Substitutions in a minibinder against a Bacteroidota response regulatory domain

The target is a response regulatory domain-containing protein from Bacteroidota. Its binding site combines helix, strand and loop surfaces, with both hydrophobic and charged side chains. Nothing here was tested experimentally: all structures and effects on binding are computed predictions.

Target sequence: MSIVQIIRVALIDDHDLLRGELCKCLESFGFQTIFEAENGKVALAKMEKCDTMPDVCILDVNMPVMNGIETAKFIKEKYPMIKILGFSINDDESDVLRMLQSGIDGYILKGADPDELKAALHVLYNGGRYFSPGVKEMAEQYFRDVH

Starting binder, 77 residues: MDPTEEMLAELNKMTKEELEKMLAPIQERWEEAKKAAESGDPGEIEWAKRVKKFGNTFNLGELIFAIQFRIKQLAAQ

A model of the two together, with the target as the first chain:
Amino acid sequence: MSIVQIIRVALIDDHDLLRGELCKCLESFGFQTIFEAENGKVALAKMEKCDTMPDVCILDVNMPVMNGIETAKFIKEKYPMIKILGFSINDDESDVLRMLQSGIDGYILKGADPDELKAALHVLYNGGRYFSPGVKEMAEQYFRDVH
Amino acid sequence: MDPTEEMLAELNKMTKEELEKMLAPIQERWEEAKKAAESGDPGEIEWAKRVKKFGNTFNLGELIFAIQFRIKQLAAQ
């Protein structure tokens, strides 16, 4: 009998109905959604009330009120053990670089196969980094230069 | 009705085969936009941004994800 590891996630994305579909997808893969939030401000408020923290936050870049870049900085500052996976349509080099500088652990594009999302969450949970092929070279260069 | 809600409702009515046929040309356009974004040509880069960012309520990547997820749900039944 296998030991089942339940990875806890939070989903922070401003598109209400698509966020709901993503939550269903995550649960079908065996992840536990601790909370959903429509922006960074709501996410941080919910994190202050959580008895159980997420292992990984799935975080959109372009959100109103408090965007993904600002949100990543706050989460890493206050909850440094939480892994952050950027999940966005945005492959703009400047925005991806700003997300990397904010301390994210991974970044995948929303056009990715859902199985890529599943794999990325497991990698981040286990302490690794994951970047979609479209952003992977940029991310690898970033981490090389930071040394 | 919210256009997002309407689109999701339409996806839920489709068979796995219908969804796969719908997905193929959309994925092709998504890949064309990614290639154009990397081309170095300002006109192609701007076109790619419009295809990815400035559609209707959805962008193309979000639509692709929703279709792919629905296909996987049906395959699991």
């Amino acid at each position: 009998m296998s030991i089942v590891q339940i990875i806890r996630v939070a989903l922070i994305d401003d598109h209400d109905l698509l966020r709901g579909e993503l939550c269903k997808c995550l649960e079908s893969f065996g992840f536990q959604t601790i909370f959903e939030a429509e922006n960074g401000k709501v996410a941080l408020a919910k994190m202050e009330k959580c008895d159980t923290m997420p292992d990984v936050c799935i975080l959109d870049v372009n959100m109103p009120v408090m965007n993904g870049i600002e949100t990543a900085k706050f989460i890493k500052e206050k909850y440094p053990m939480i892994k952050i996976l950027g999940f966005s349509i945005n492959d703009d080099e400047s925005d991806v670089l700003r997300m990397l500088q904010s301390g994210i652990d991974g970044y995948i594009l929303k056009g990715a196969d859902p199985d890529e999302l599943k794999a990325a969450l497991h990698v981040l949970y286990n302490g690794g980094r994951y970047f979609s092929p479209g952003v992977k070279e940029m991310a690898e260069q970033y981490f090389r230069d930071v040394h | 009705m919210d256009p997002t809600e309407e689109m999701l409702a339409e996806l839920n009515k489709m068979t796995k085969e219908e969804l796969e046929k719908m997905l193929a040309p959309i994925q092709e356009r998504w890949e064309e936009a990614k290639k154009a974004a990397e081309s170095g040509d300002p006109g192609e880069i701007e076109w790619a941004k419009r295809v990815k960012k400035f559609g209707n309520t959805f962008n193309l990547g979000e639509l692709i994800f929703a279709i792919q997820f629905r296909i996987k749900q049906l395959a699991a039944q």

Each step modifies the parent sequence, meaning the best design so far, and is compared with it. Substitutions always refer to the binder.

The first step is A66I in helix 4. The starting binder cannot be placed reliably on the target, so A66 has no assignable contacts. With this substitution, the complex is predicted to form more readily. I66 rests against target L18 and E21, where its larger hydrophobic side chain plausibly helps seat the helix. This variant becomes the parent sequence.

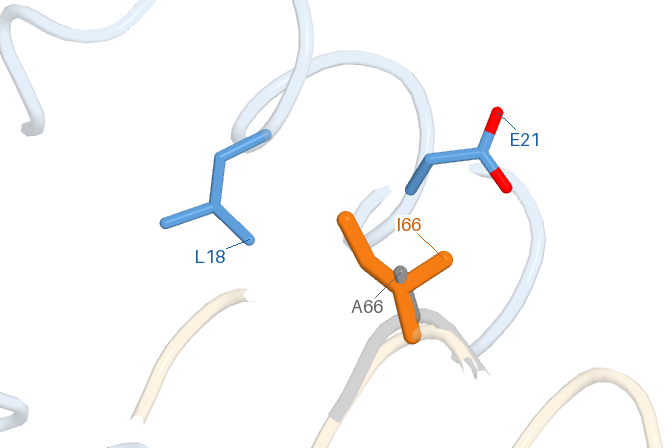
A66I beside target L18 and E21, with the old side chain gray, the new one orange and target residues blue. Each close-up shows one of several predicted models, with close polar atoms joined by dashes; the description keeps to bonds found in a majority of the models.

W30Q in helix 2 and I64N in helix 4 replace two residues that touch target G111. Predicted binding drops sharply, and the pair is discarded. The binder again lacks a dependable placement. Glycine leaves its backbone exposed to close packing, which polar amides may supply poorly, although either substitution could be responsible.

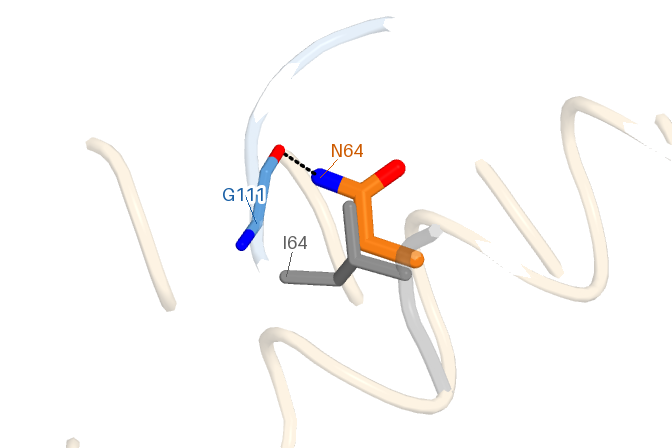
I64N with target G111.

E5L changes a helix 1 residue that contacts target L17. The variant is expected to bind on par with the parent sequence, which stays. L5 also touches L17, but the more hydrophobic pairing brings no evident benefit here.

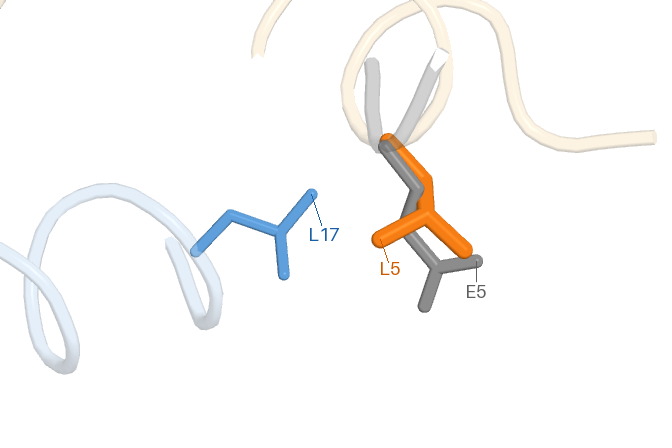
E5L with target L17.

N12E alters a helix 1 residue with no stable target contact, while F69L removes a helix 4 ring lying against target K24 and C25. This binder is a weaker predicted hit and is set aside. E12 sits near the like-charged target E21, L69 shifts to target E21, C25 and P114, and binder I66 loses E21. Charge repulsion and altered packing could both contribute.

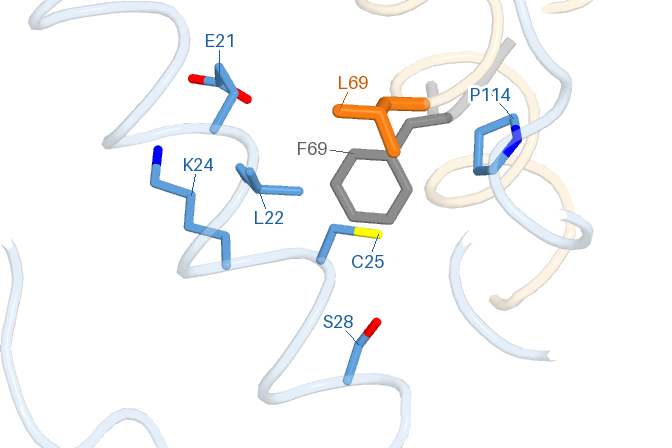
F69L with target E21, K24, C25 and P114.

The next step pairs F69L with F65L, whose original ring touches target L22, C25, F87, P114 and L117. The result is a looser binder in the model and is not kept. L65 instead meets target L18, F87 and K110, while L69 meets E21, L22, C25 and P114. Binder K72 also loses a salt bridge to target D113. Two leucines probably fill this hydrophobic surface less well than two rings.

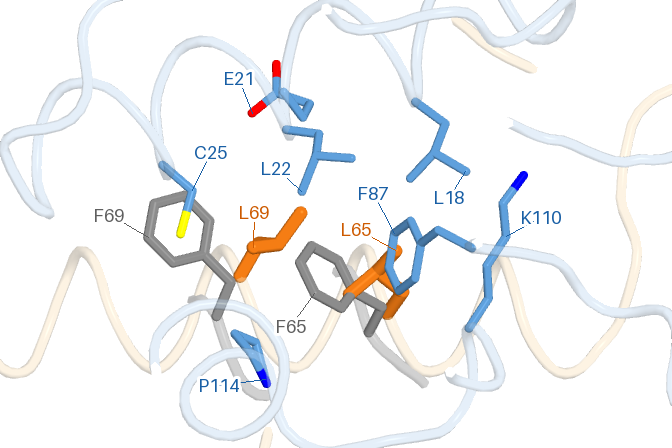
F65L and F69L with target L18, L22, C25, F87 and P114.

N59Y changes a loop residue touching target I89, and A75E changes a helix 4 residue with no lasting contact. With both, the complex is predicted to form about as readily, so the parent sequence stands. Y59 still touches I89, and E75 finds no regular partner.

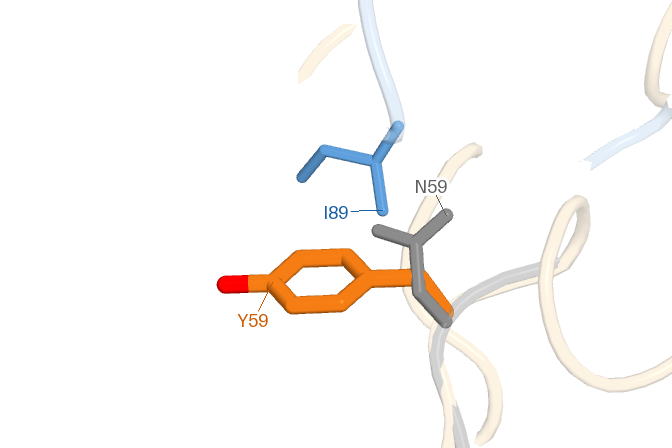
N59Y with target I89.

E5D shortens the binder side chain next to target L17. Computed binding stays put, and the substitution is not adopted. D5 no longer holds the contact, which suggests that the glutamate contributes little.

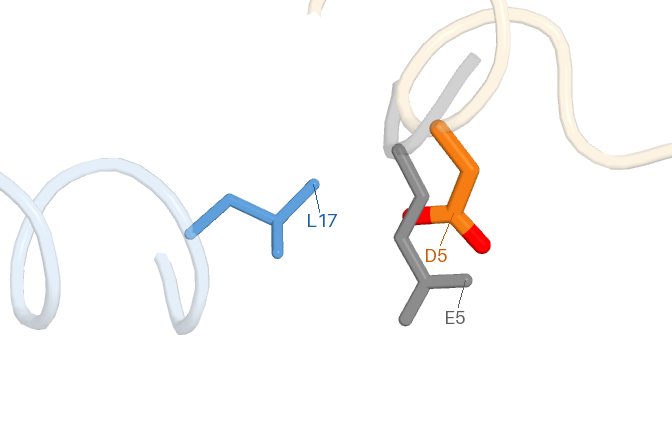
E5D with target L17.

T4A, at a helix 1 residue touching target L17, is combined with N59Y beside target I89. The variant is expected to bind more strongly and becomes the parent sequence. A4 only grazes L17, while Y59 keeps the I89 contact. These contacts do not explain the gain. Alanine may stabilize the helix, but neither substitution is tested alone.

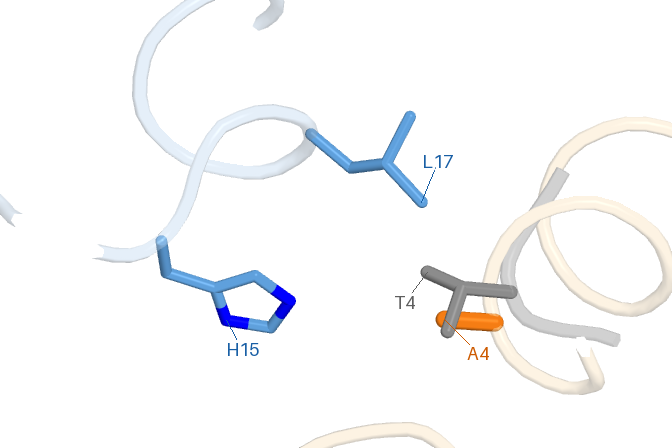
T4A with target H15 and L17.

E62N and K72H change two charged residues in helix 4. E62 hydrogen-bonds to target H15, touches L18 and I89, and forms a salt bridge with K110, while K72 now pairs with target D115. This binder is a much weaker predicted hit and is dropped. N62 retains only L18. H72 touches target F29 and hydrogen-bonds to D115, and binder Q68 gains a hydrogen bond to the target D113 backbone. These apparently cannot replace the lost interactions, which include both salt bridges.

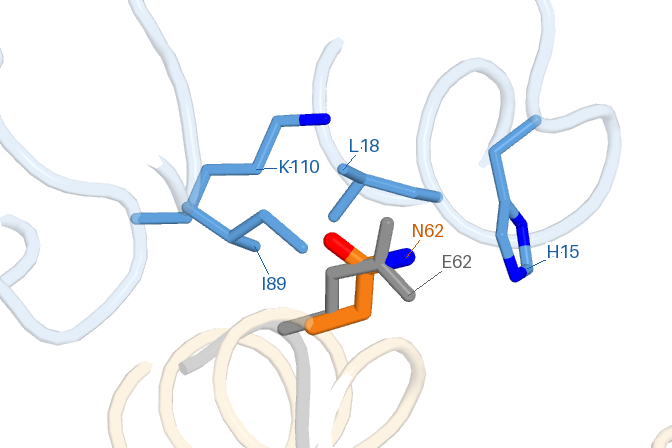
E62N with target H15, L18, I89 and K110.

I64S and F69M replace the binder residues against target G111 and against target K24 and C25, respectively. The modelled result is a looser binder, which is not retained. S64 scarcely reaches G111, and M69 keeps only C25. Reduced packing at either position may outweigh two additions: a backbone hydrogen bond from binder T57 to target H15, and packing of binder K72 against target D115.

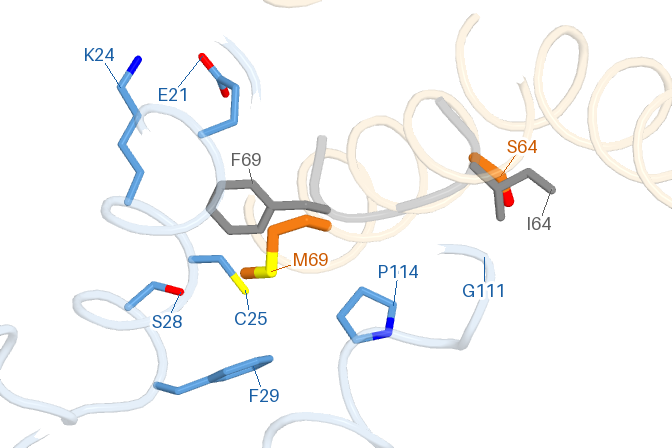
F69M and I64S with target K24, C25 and G111.

E38K reverses a helix 2 charge that sits near the like-charged target D91. The complex is predicted to form about as readily as before, and the parent sequence is unchanged. K38 makes a salt bridge with D91 and a hydrogen bond to the target G134 backbone, while binder E62 adds packing against target H15. Competition from water may limit the value of the new polar contacts.

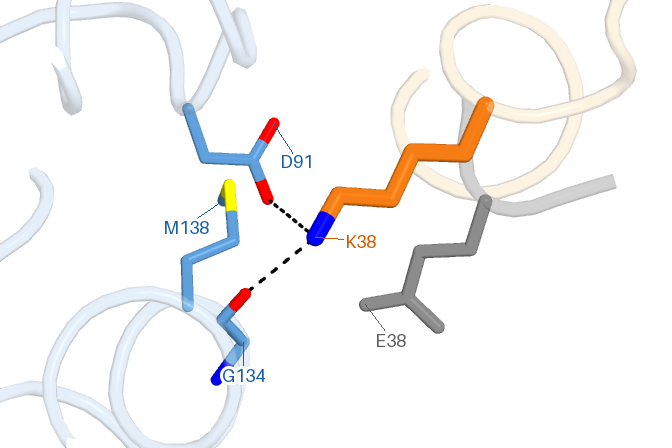
E38K with target D91 and G134.

E62D removes one methylene from the residue linking target H15, L18, I89 and K110. Predicted binding falls steeply, and the glutamate stays. D62 keeps L18 and the K110 salt bridge but loses H15 and I89. Among other shifts, binder F58 loses target H15 as binder Y59 gains it. Because the charge is preserved, this single substitution points to the importance of reach.

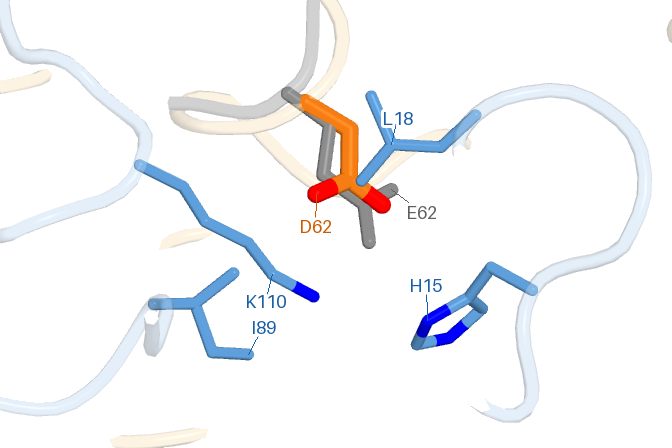
E62D with target H15, L18, I89 and K110.

E38R, near target D91, accompanies I66L, at the contact with target L18 and E21. Binding is expected to be on par with the parent sequence, so neither is adopted. R38 makes only marginal contact with D91, and binder F58 loses target L17. L66 keeps both partners, suggesting that either branched hydrophobic residue can serve there.

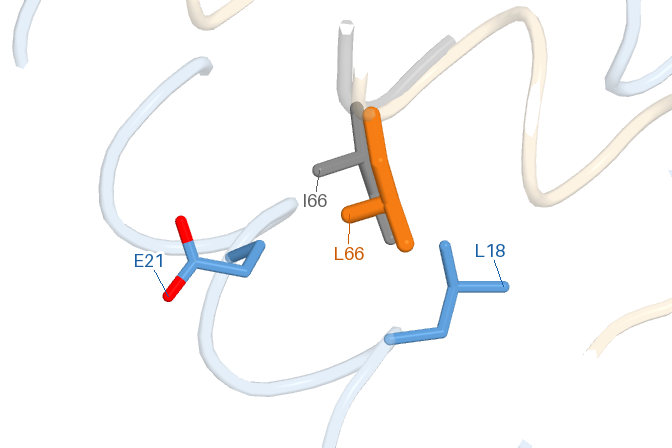
I66L with target L18 and E21.

F65W enlarges the ring seated among target L22, C25, F87, P114 and L117. This binder is a weaker predicted hit and is not kept. W65 adds target E21 and K110 but loses L117. The indole may be too bulky to settle as deeply as phenylalanine.

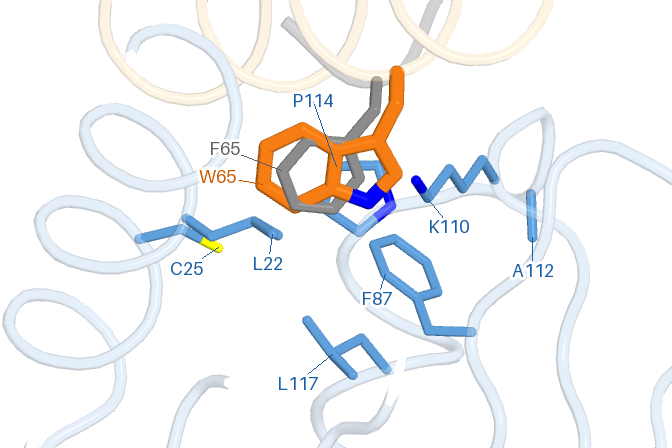
F65W with target L22, C25, F87, K110, P114 and L117.

I26V trims a helix 2 residue that has no persistent target contact. The modelled binder is about as tight as the parent sequence, which remains in place. V26 likewise has no partner on the target, consistent with the neutral result.

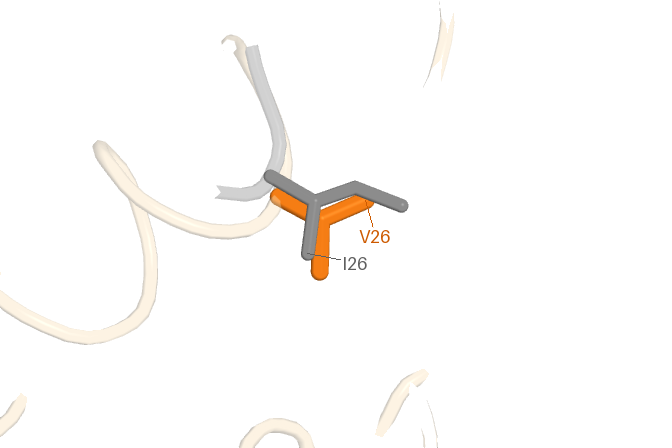
I26V, with no target residue close enough to draw.

E62P replaces the glutamate bonded to target H15 and K110. With proline, the complex is predicted to form less readily, and the variant is discarded. P62 touches target H15, L18, I89 and K110 but makes neither the hydrogen bond nor the salt bridge. Retained packing with H15 and I89 may explain why the loss is smaller than with aspartate.

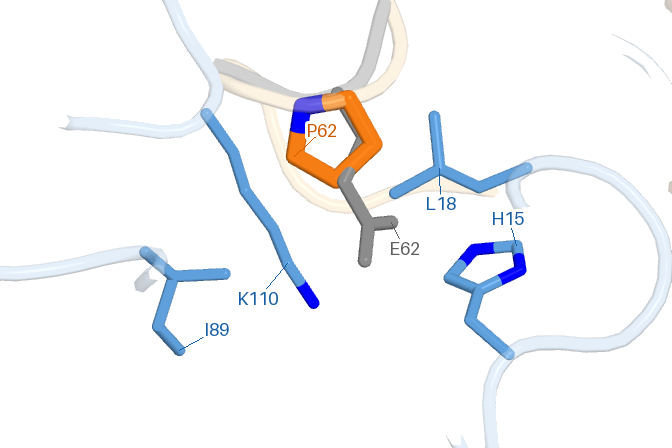
E62P with target H15, L18, I89 and K110.

E5L, beside target L17, is now combined with E38K, near target D91. Predicted binding goes up, and both substitutions enter the parent sequence. L5 lies against L17, K38 turns a repulsion into a salt bridge with D91, and binder E62 adds packing against target H15. Each was neutral alone, E5L in an earlier background, so two small benefits may be adding up.

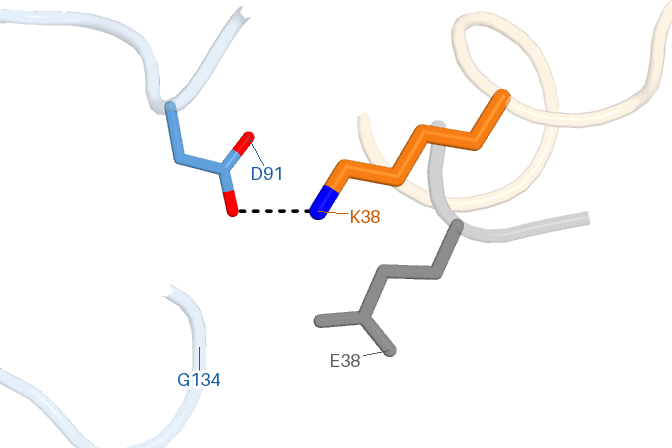
E38K with target D91 and G134.

E62F and K72A remove the side chains that form salt bridges with target K110 and D115. The variant is expected to bind far more weakly and is rejected. F62 touches only target L17 and L18, and A72 has no stable partner. Binder T57 and Y59 gain target H15, but binder F58 loses H15 and L17, and binder W30 loses target L109. Lost charge pairs and disturbed packing probably both matter.

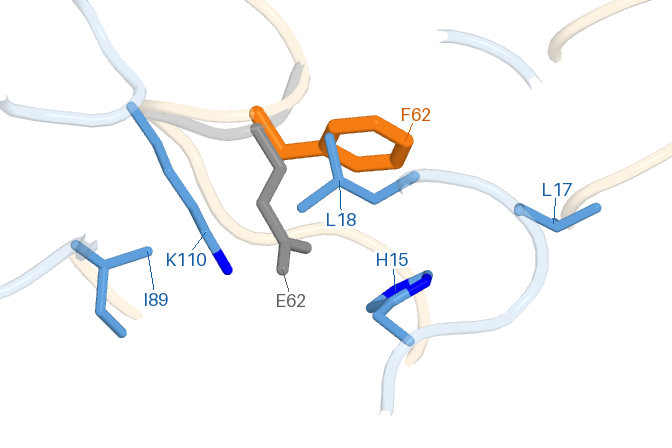
E62F with target H15, L17, L18, I89 and K110.

A24E adds a charge at a helix 2 position with no consistent target contact. This binder is a comparable predicted hit, and the parent sequence is retained. E24 also fails to engage the target, which probably accounts for the lack of effect.

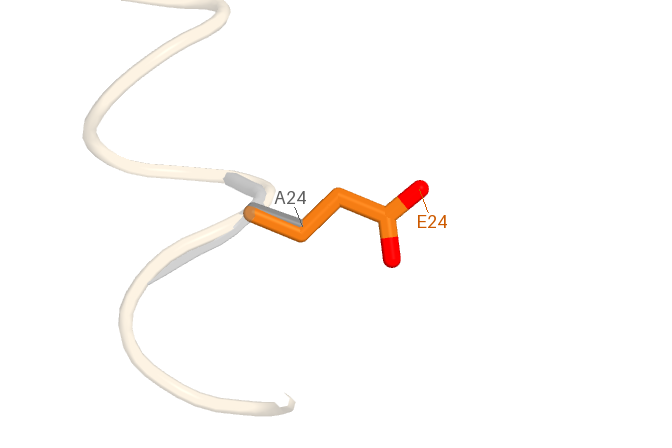
A24E, with no target residue near enough to show.

The best design overall carries T4A, E5L, E38K, N59Y and A66I. It is predicted to bind far better than the starting binder, with a confidently modelled interface.

Final sequence: MDPALEMLAELNKMTKEELEKMLAPIQERWEEAKKAAKSGDPGEIEWAKRVKKFGNTFYLGELIFIIQFRIKQLAAQ

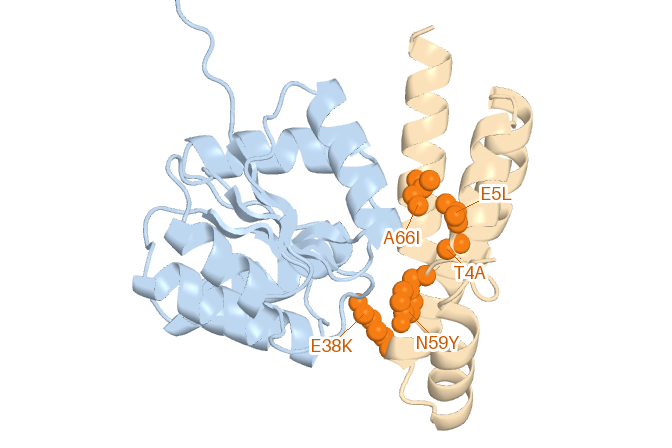
The final complex, with the target pale blue, the binder pale orange and side chains that differ from the start as orange spheres.

The predictions favor an interface centered on binder helix 4. Position 65 suits phenylalanine among target L22, C25, F87, P114 and L117, and position 66 suits a branched hydrophobic residue against target L18 and E21. Position 62 calls for glutamate, which reaches target H15 and I89 while pairing with K110. Paired substitutions also support, less directly, keeping binder F69 against target K24 and C25, binder I64 and W30 over target G111, and binder K72 opposite target D115. Binder Q68, never varied, hydrogen-bonds to the backbone of target G111 and A112.

At the edges, the model favors leucine at binder position 5 against target L17 together with lysine at 38 facing target D91, and alanine at 4 together with tyrosine at 59. It disfavors shortening or neutralizing binder E62 and enlarging F65. On evidence from pairs only, it also disfavors replacing the helix 4 phenylalanines with aliphatic residues, putting polar side chains over target G111, and placing an acid near target E21.